Side-chain changes in a nanobody modelled against a DUF1858 domain-containing protein

The target was a bacterial DUF1858 domain-containing protein.

Target sequence: MKLPITGDTLIEDVVRAYPKSVSVFLEFGIRAIVCGDVIWGTIKDEAERVGADLEKLLEALNKLTEERQIPTI

Starting nanobody, numbered sequentially along the chain: QVQLQESGGGLVQAGGSLRLSCAASGSISSFYFLGWYRQAPGKQRELVAVIIGNLIMYADSVKGRFTISRDNAKNTVYLQMDSLRPEDTAVYYCNAEKLGGGLQDYWGQGTQVTVSS

Folding the sequences together gives this model.
Amino acid sequence: MKLPITGDTLIEDVVRAYPKSVSVFLEFGIRAIVCGDVIWGTIKDEAERVGADLEKLLEALNKLTEERQIPTI
Amino acid sequence: QVQLQESGGGLVQAGGSLRLSCAASGSISSFYFLGWYRQAPGKQRELVAVIIGNLIMYADSVKGRFTISRDNAKNTVYLQMDSLRPEDTAVYYCNAEKLGGGLQDYWGQGTQVTVSS
Repeated sequence: MKLPITGDTLIEDVVRAYPKSVSVFLEFGIRAIVCGDVIWGTIKDEAERVGADLEKLLEALNKLTEERQIPTI
Repeated sequence: QVQLQESGGGLVQAGGSLRLSCAASGSISSFYFLGWYRQAPGKQRELVAVIIGNLIMYADSVKGRFTISRDNAKNTVYLQMDSLRPEDTAVYYCNAEKLGGGLQDYWGQGTQVTVSS
């Protein structure tokens, strides 16, 4: 999957590469998993459908891809 | 405060099997995300297997060989690893996340899995 994540990126691709993105999508009112499957479509289209702020959503998703937290042993 | 503790790691020959356990100090029934990650030396941590609500996903590299499951009564998540390969060698981490009441993300300390050729 190419980075950065854009409005043209498929939701399925984001969820499969970064499963924690499901929590991010939900915070913006997007249910990425329905009936046991990842929804089809781009981030831009789904944000528009639910009235989510696309810029803030993309910022949050791209921050997730930069996460460097690992368990301290 | 939920604490996660992995167990079941060790040394195994290629083609062998291991079963990892992740015991939680509290109920896991309310966790939306339950999963296993692994990190090999010099590589980034990668997702291995996850339960998200009622969806189960696996990394392509382990699909058909690994099985994630959970036992809510024992507050334990399992990773059954079959047909192990040297490239599966890594520290395996259990991860859990709640959505309600603020996002809370929990990690275990990790268990070493070493697969010899």

All structures and binding effects described here were predicted by computation, and none was measured in the laboratory.

Step 1 introduced Phe33Leu/Leu55Ala into CDR1 and CDR2 of the starting binder, which had no reliable pose from which to read contacts. The variant ranked worse than this first baseline. It could not be placed either, so the cost of the smaller side chains went unexplained.

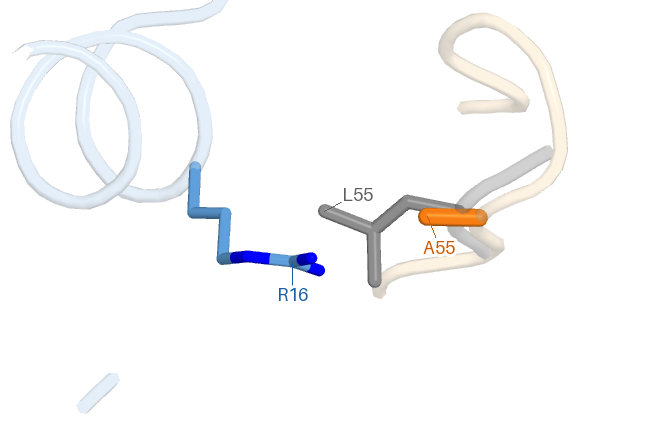
Leu55Ala near target Arg16, with the old binder laid onto the new pose (old side chain gray, new one orange, target residues blue). Each close-up shows one of several predicted models, with close polar atoms joined by dashes; the discussion ignores those that don't recur across predictions.

Step 2 made Ile52Leu/Asn54Val/Leu55Met in CDR2, again at positions without known partners. It ranked about level with the baseline and was not kept. The more hydrophobic loop still gave no dependable pose.

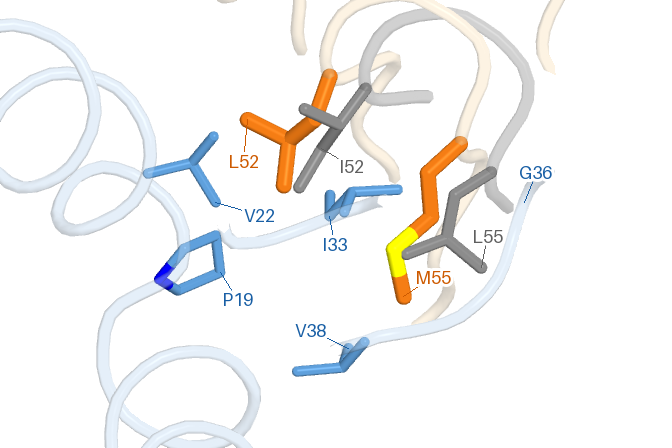
Ile52Leu and Leu55Met with target Pro19, Val22 and Ile33.

Step 3 turned to CDR3 of the unplaced starting binder with Lys98Arg/Leu103Ile. The pair scored above the baseline and replaced it. A pose emerged in which binder Ile103 lay against target Ser23 and Glu27, while Arg98 had no lasting partner. This suggested a role for isoleucine, although the two changes were not separated.

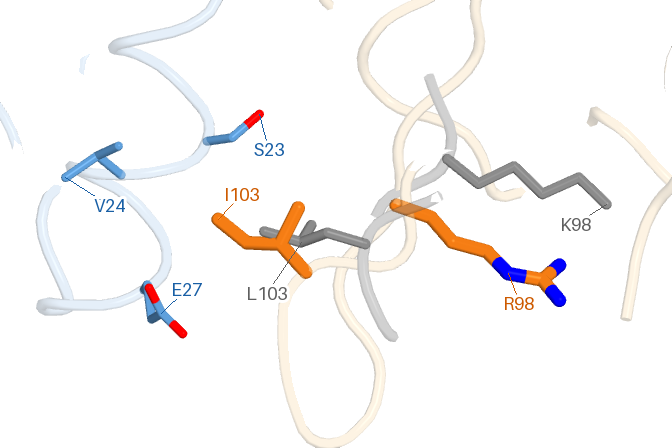
Leu103Ile and Lys98Arg with target Ser23, Val24 and Glu27.

In step 4, Met57Phe replaced a CDR2 methionine that rested on target Arg16 and Pro19. The change was computed to be unfavorable. The pose became uncertain, perhaps because a rigid ring followed this surface less well than a flexible chain.

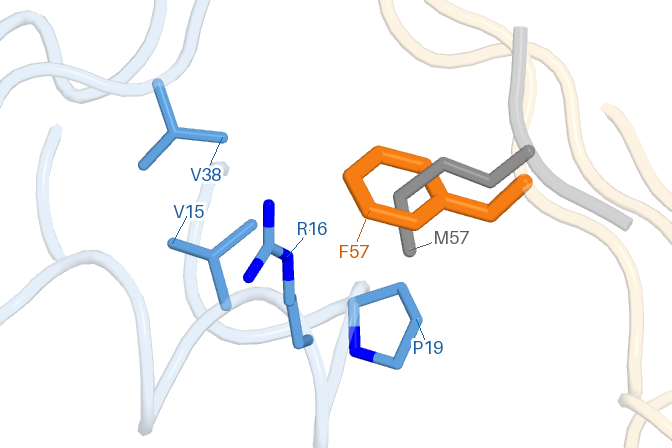
Met57Phe with target Val15, Arg16 and Pro19.

Step 5 tested Phe33Lys/Asn54Ser, where the CDR1 phenylalanine had covered target Pro19 and Lys20 and the CDR2 asparagine had grazed Gly36. The variant ranked far worse. No reliable pose remained. Trading an aromatic face for a positive charge beside target Lys20 was a plausible cause, though serine may have contributed.

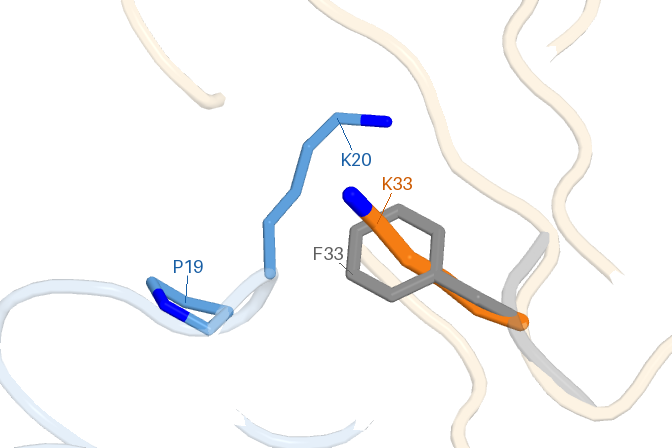
Phe33Lys near target Pro19 and Lys20, with the variant laid onto the earlier pose.

Step 6 made Gly53Phe at a CDR2 position with no persistent target contact. It scored far above the baseline and was carried forward. The new ring lay on target Val22 and Leu26, probably burying hydrophobic surface that glycine could not reach. The pose shifted, bringing binder Tyr32, Leu47 and Leu99 onto target Val22, Ile73 and Ser23, respectively. Binder Arg45 and Trp107 left target Ile70, and Ile103 left Ser23.

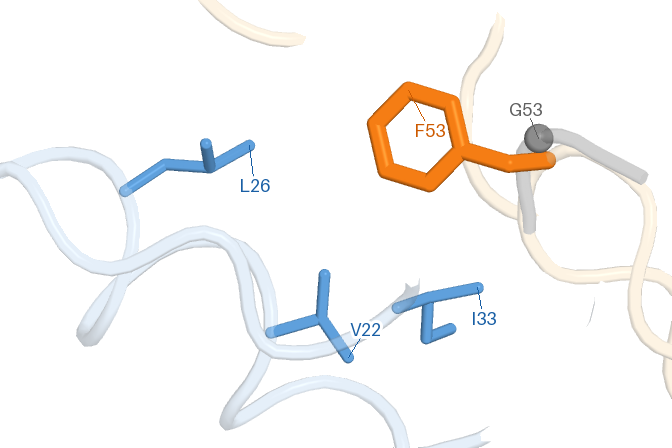
Gly53Phe with target Val22, Leu26 and Ile33.

Step 7 was Tyr32Phe/Gln104Glu. The CDR1 tyrosine had touched target Val22 and hydrogen-bonded to Ser23, whereas the CDR3 glutamine had no regular partner. The pair was computed to be roughly neutral, and the baseline stood. In a shifted pose, binder Phe32 met target Ser23 and Leu26 without the hydrogen bond, and Glu104 stayed unengaged. Gains, such as binder Phe53 reaching target Ile33, may have offset the losses.

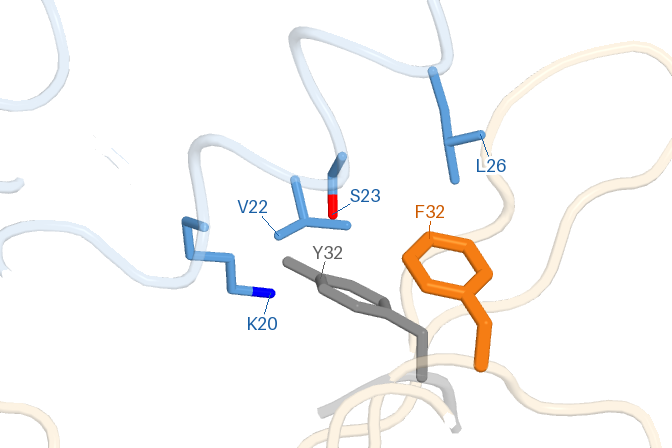
Tyr32Phe with target Val22, Ser23 and Leu26.

In step 8, Ile52Lys altered a CDR2 residue seated among target Pro19, Val22 and Ile33. The result scored far below the baseline. The binder lost its defined pose, consistent with the cost of burying a charge among nonpolar side chains.

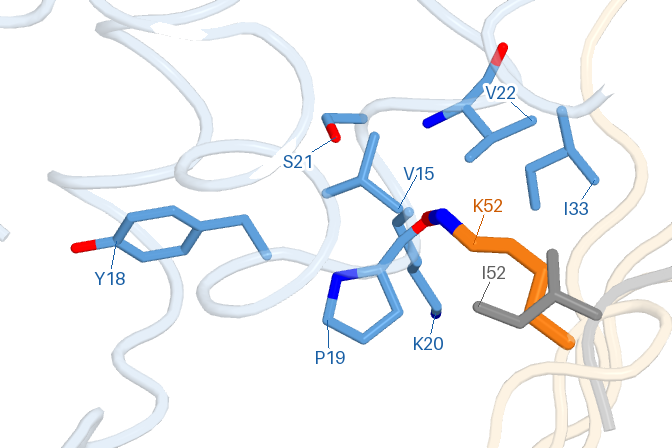
Ile52Lys with target Pro19, Val22 and Ile33.

Step 9 combined Phe33Tyr/Met57Leu/Arg98Lys. The phenylalanine had contacted target Pro19 and Lys20, the methionine Arg16, Pro19 and Ile73, and the arginine nothing consistently. The combination ranked far worse. Binder Tyr33 kept both partners and Lys98 had none, but Leu57 only brushed the target. Looser packing at 57 was one possible cause, and the added hydroxyl at 33 another.

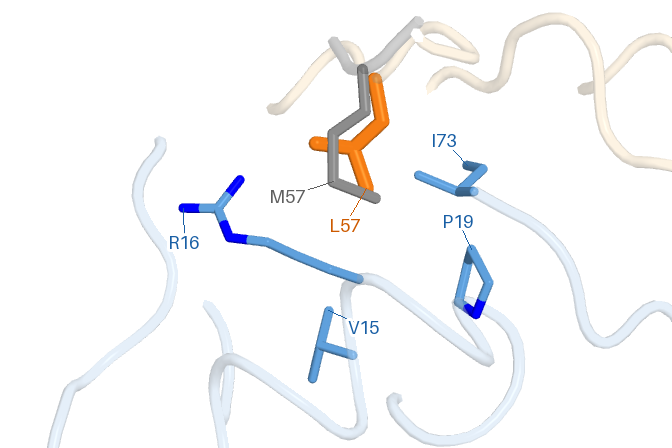
Met57Leu with target Val15, Arg16, Pro19 and Ile73.

Step 10, Leu99Met, changed a CDR3 leucine lying on target Ser23 and Leu26. It scored about the same as the baseline and was not adopted. Methionine retained both contacts, apparently serving as an equivalent hydrophobic side chain.

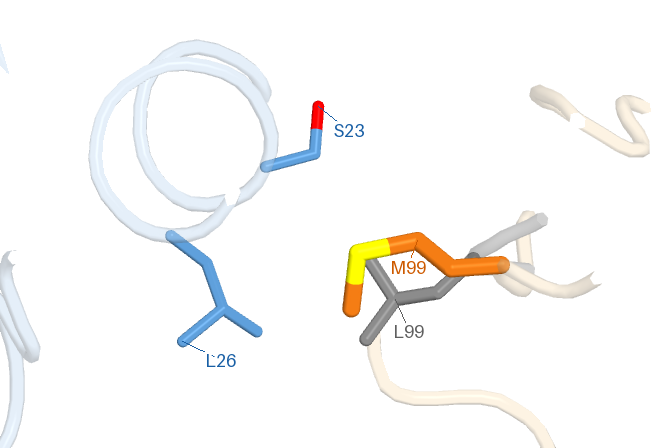
Leu99Met with target Ser23 and Leu26.

Step 11 introduced Tyr58Arg/Asn95Thr/Leu99Ile. The CDR2 tyrosine had skimmed target Ile73, the CDR3 asparagine had hydrogen-bonded to Lys20, and the leucine had spanned Ser23 and Leu26. The set was computed to be strongly unfavorable. Binder Thr95 preserved the bond, but Arg58 had no stable contact, Ile99 reached only target Leu26, and Tyr32 lost its bond to target Ser23. These losses may have added up.

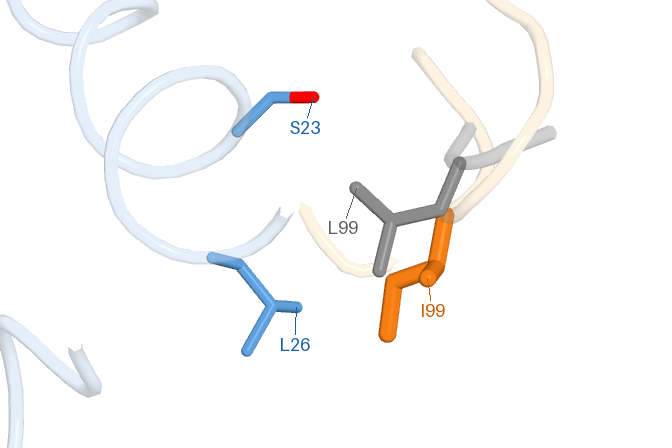
Leu99Ile with target Ser23 and Leu26.

Step 12 applied Ile52Val/Met57Phe/Arg98Ser to the isoleucine on target Pro19, Val22 and Ile33, the methionine on Arg16, Pro19 and Ile73, and the unengaged arginine. The variant ranked worse. As the pose moved, binder Val52 lost target Pro19, Phe57 exchanged target Ile73 for Val15, and Ser98 remained free. Valine may have been too short, although Met57Phe had already been unfavorable alone.

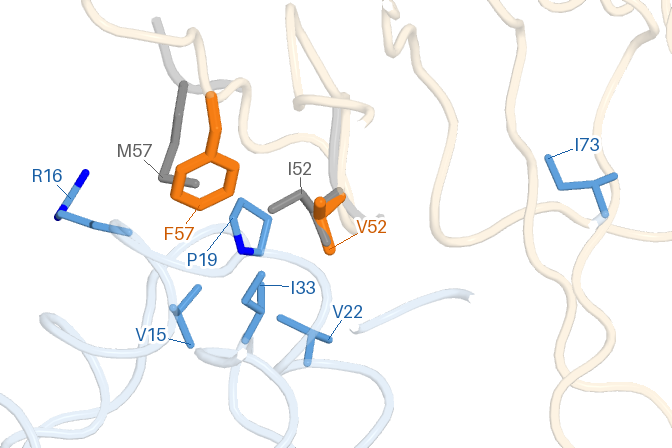
Met57Phe and Ile52Val with target Arg16, Pro19, Val22 and Ile33.

In step 13, Glu97Asp/Asp105Pro altered two CDR3 residues that each formed a salt bridge with target Lys20. The pair scored below the baseline. Binder Asp97 kept its bridge but no longer lay along the lysine, and Pro105 made only glancing contact. The lysine seemed better served by two carboxylates, though proline could also have strained the loop.

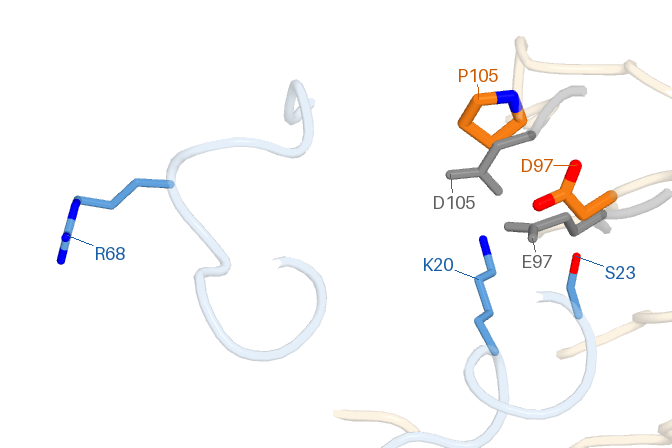
Glu97Asp and Asp105Pro with target Lys20, Ser23 and Arg68.

Step 14, Glu97Arg, reversed the charge of the glutamate paired with target Lys20. It ranked far worse. The binder could no longer be placed with confidence, most likely because attraction to the lysine had become repulsion.

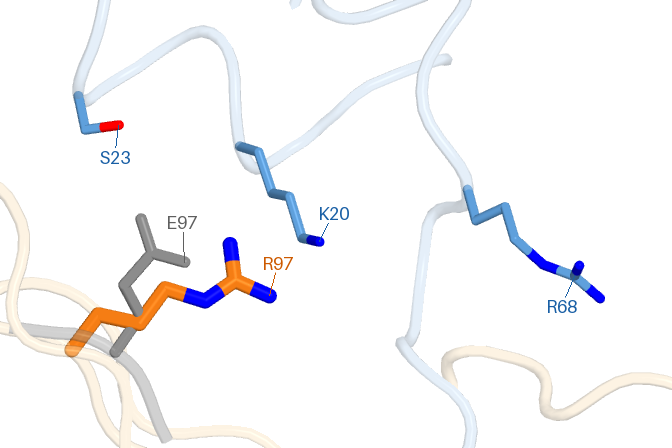
Glu97Arg with target Lys20, Ser23 and Arg68.

Step 15 made Tyr32Leu/Leu99His, replacing the tyrosine on target Val22 and Ser23 and the leucine on Ser23 and Leu26. The variant scored far below the baseline. Binder Leu32 kept its neighbors without the hydrogen bond, while His99 lay on target Leu26 and Glu27. Since step 7 had tolerated losing that bond, the missing ring at 32 or the more polar residue at 99 seemed a likelier cause.

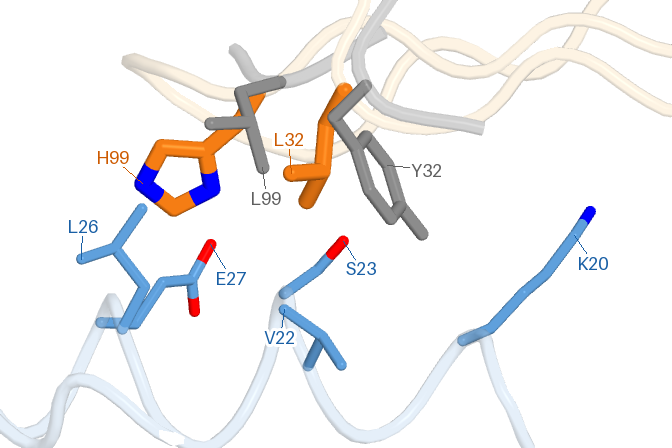
Tyr32Leu and Leu99His with target Val22, Ser23, Leu26 and Glu27.

Step 16 tested Met57Phe/Leu99Ile, where methionine had touched target Arg16, Pro19 and Ile73 and leucine had touched Ser23 and Leu26. The pair was computed to be strongly unfavorable. Binder Phe57 contacted target Val15 and Arg16, Ile99 held only Ser23, and Phe53 slipped off target Val22. As in step 11, isoleucine covered just part of leucine's site and binder Tyr32 lost its hydrogen bond, suggesting that branching near the backbone fitted poorly at 99.

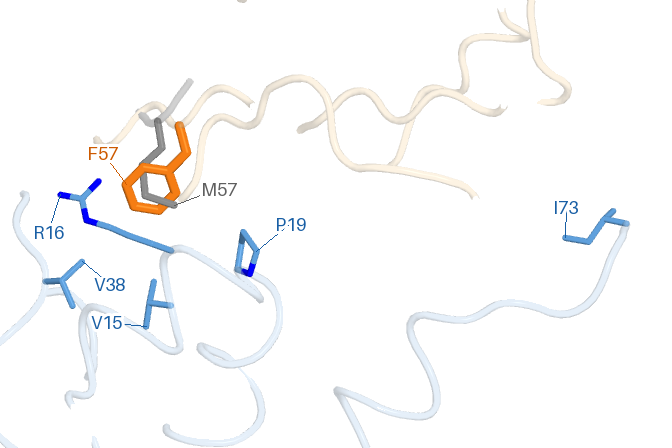
Met57Phe with target Val15, Arg16, Pro19 and Ile73.

In step 17, Leu99Tyr put a ring in place of the same leucine on target Ser23 and Leu26. It ranked worse. Tyrosine merely grazed target Glu27, and binder Phe53 again lost target Val22, so the ring was probably too bulky for this site.

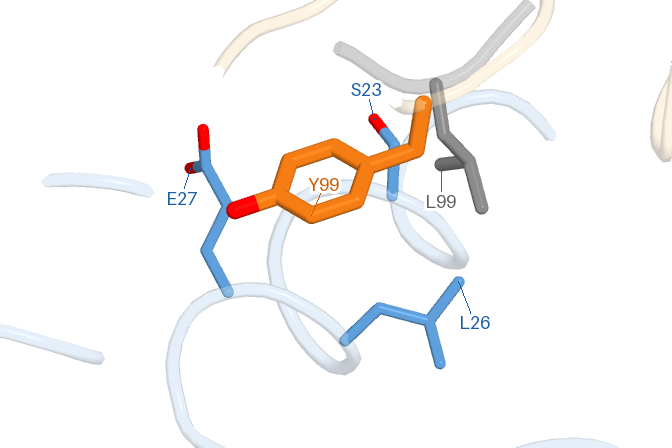
Leu99Tyr with target Ser23, Leu26 and Glu27.

Step 18 combined Tyr32Phe/Asn54Gly/Gln104Glu. The tyrosine had engaged target Val22 and Ser23, the asparagine had lightly touched Gly36, and the glutamine had been free. The variant scored above the baseline and succeeded it. In the shifted pose, binder Phe32 lay on target Ser23 and Leu26, Phe53 gained target Arg31 and Ile33, and framework Tyr37 reached target Lys20. Neither Gly54 nor Glu104 held a contact. Only Asn54Gly distinguished this design from the neutral step 7, so glycine made the difference in this background, perhaps by letting CDR2 bend to seat Phe53.

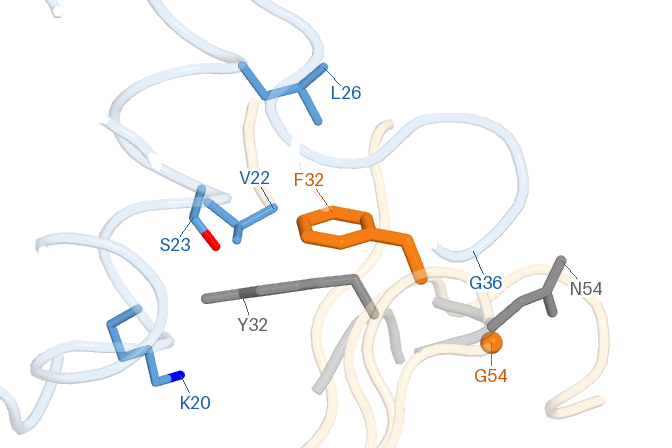
Tyr32Phe and Asn54Gly with target Ser23, Leu26 and Gly36.

Step 19, Ile103Arg, replaced the CDR3 isoleucine resting on target Glu27. It ranked far worse than the new baseline. Arginine hydrogen-bonded to target Ser23 but brought its charge close to Lys20, which lost its packing against binder Tyr37 and Glu97. Repulsion probably outweighed the added bond.

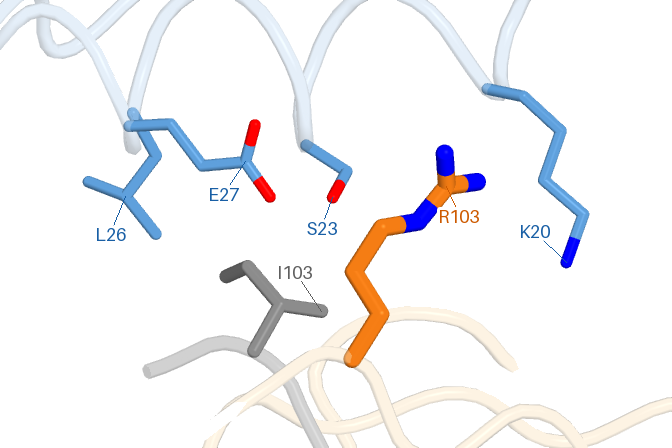
Ile103Arg with target Lys20, Ser23 and Glu27.

The best design was that of step 18, carrying Tyr32Phe/Gly53Phe/Asn54Gly/Lys98Arg/Leu103Ile/Gln104Glu. It ranked far better than the start, and its interface was predicted with moderate confidence.

Final sequence: QVQLQESGGGLVQAGGSLRLSCAASGSISSFFFLGWYRQAPGKQRELVAVIIFGLIMYADSVKGRFTISRDNAKNTVYLQMDSLRPEDTAVYYCNAERLGGGIEDYWGQGTQVTVSS

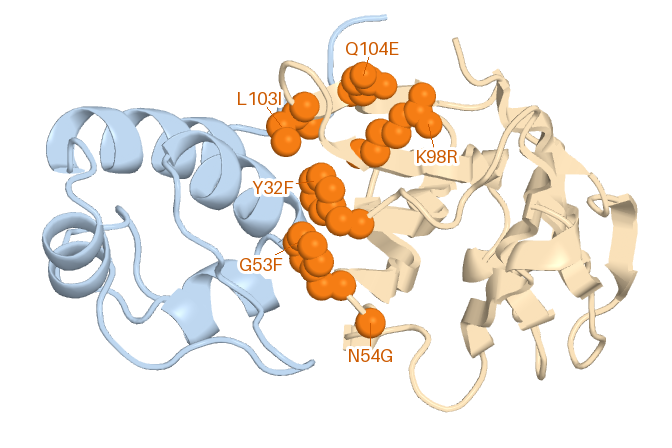
The final complex, with the target pale blue, the binder pale orange and side chains that differ from the start as orange spheres.

Overall, the predictions favored hydrophobic cover over target Pro19, Val22, Leu26 and Ile33. On the binder, this meant aromatic rings at 32, 33 and especially 53, isoleucine at 52, flexible methionine at 57, and leucine or methionine at 99, helped by glycine at 54. They also favored surrounding target Lys20 with binder Glu97, Asp105 and a hydrogen-bonding residue at 95, while keeping isoleucine at 103 against target Glu27. They most clearly disfavored positive charge at binder positions 52, 97 and 103, and possibly 33. Rings at 57 or 99 were also unfavorable, as were, in combination with other changes, isoleucine at 99 and shorter side chains at 52 or 97.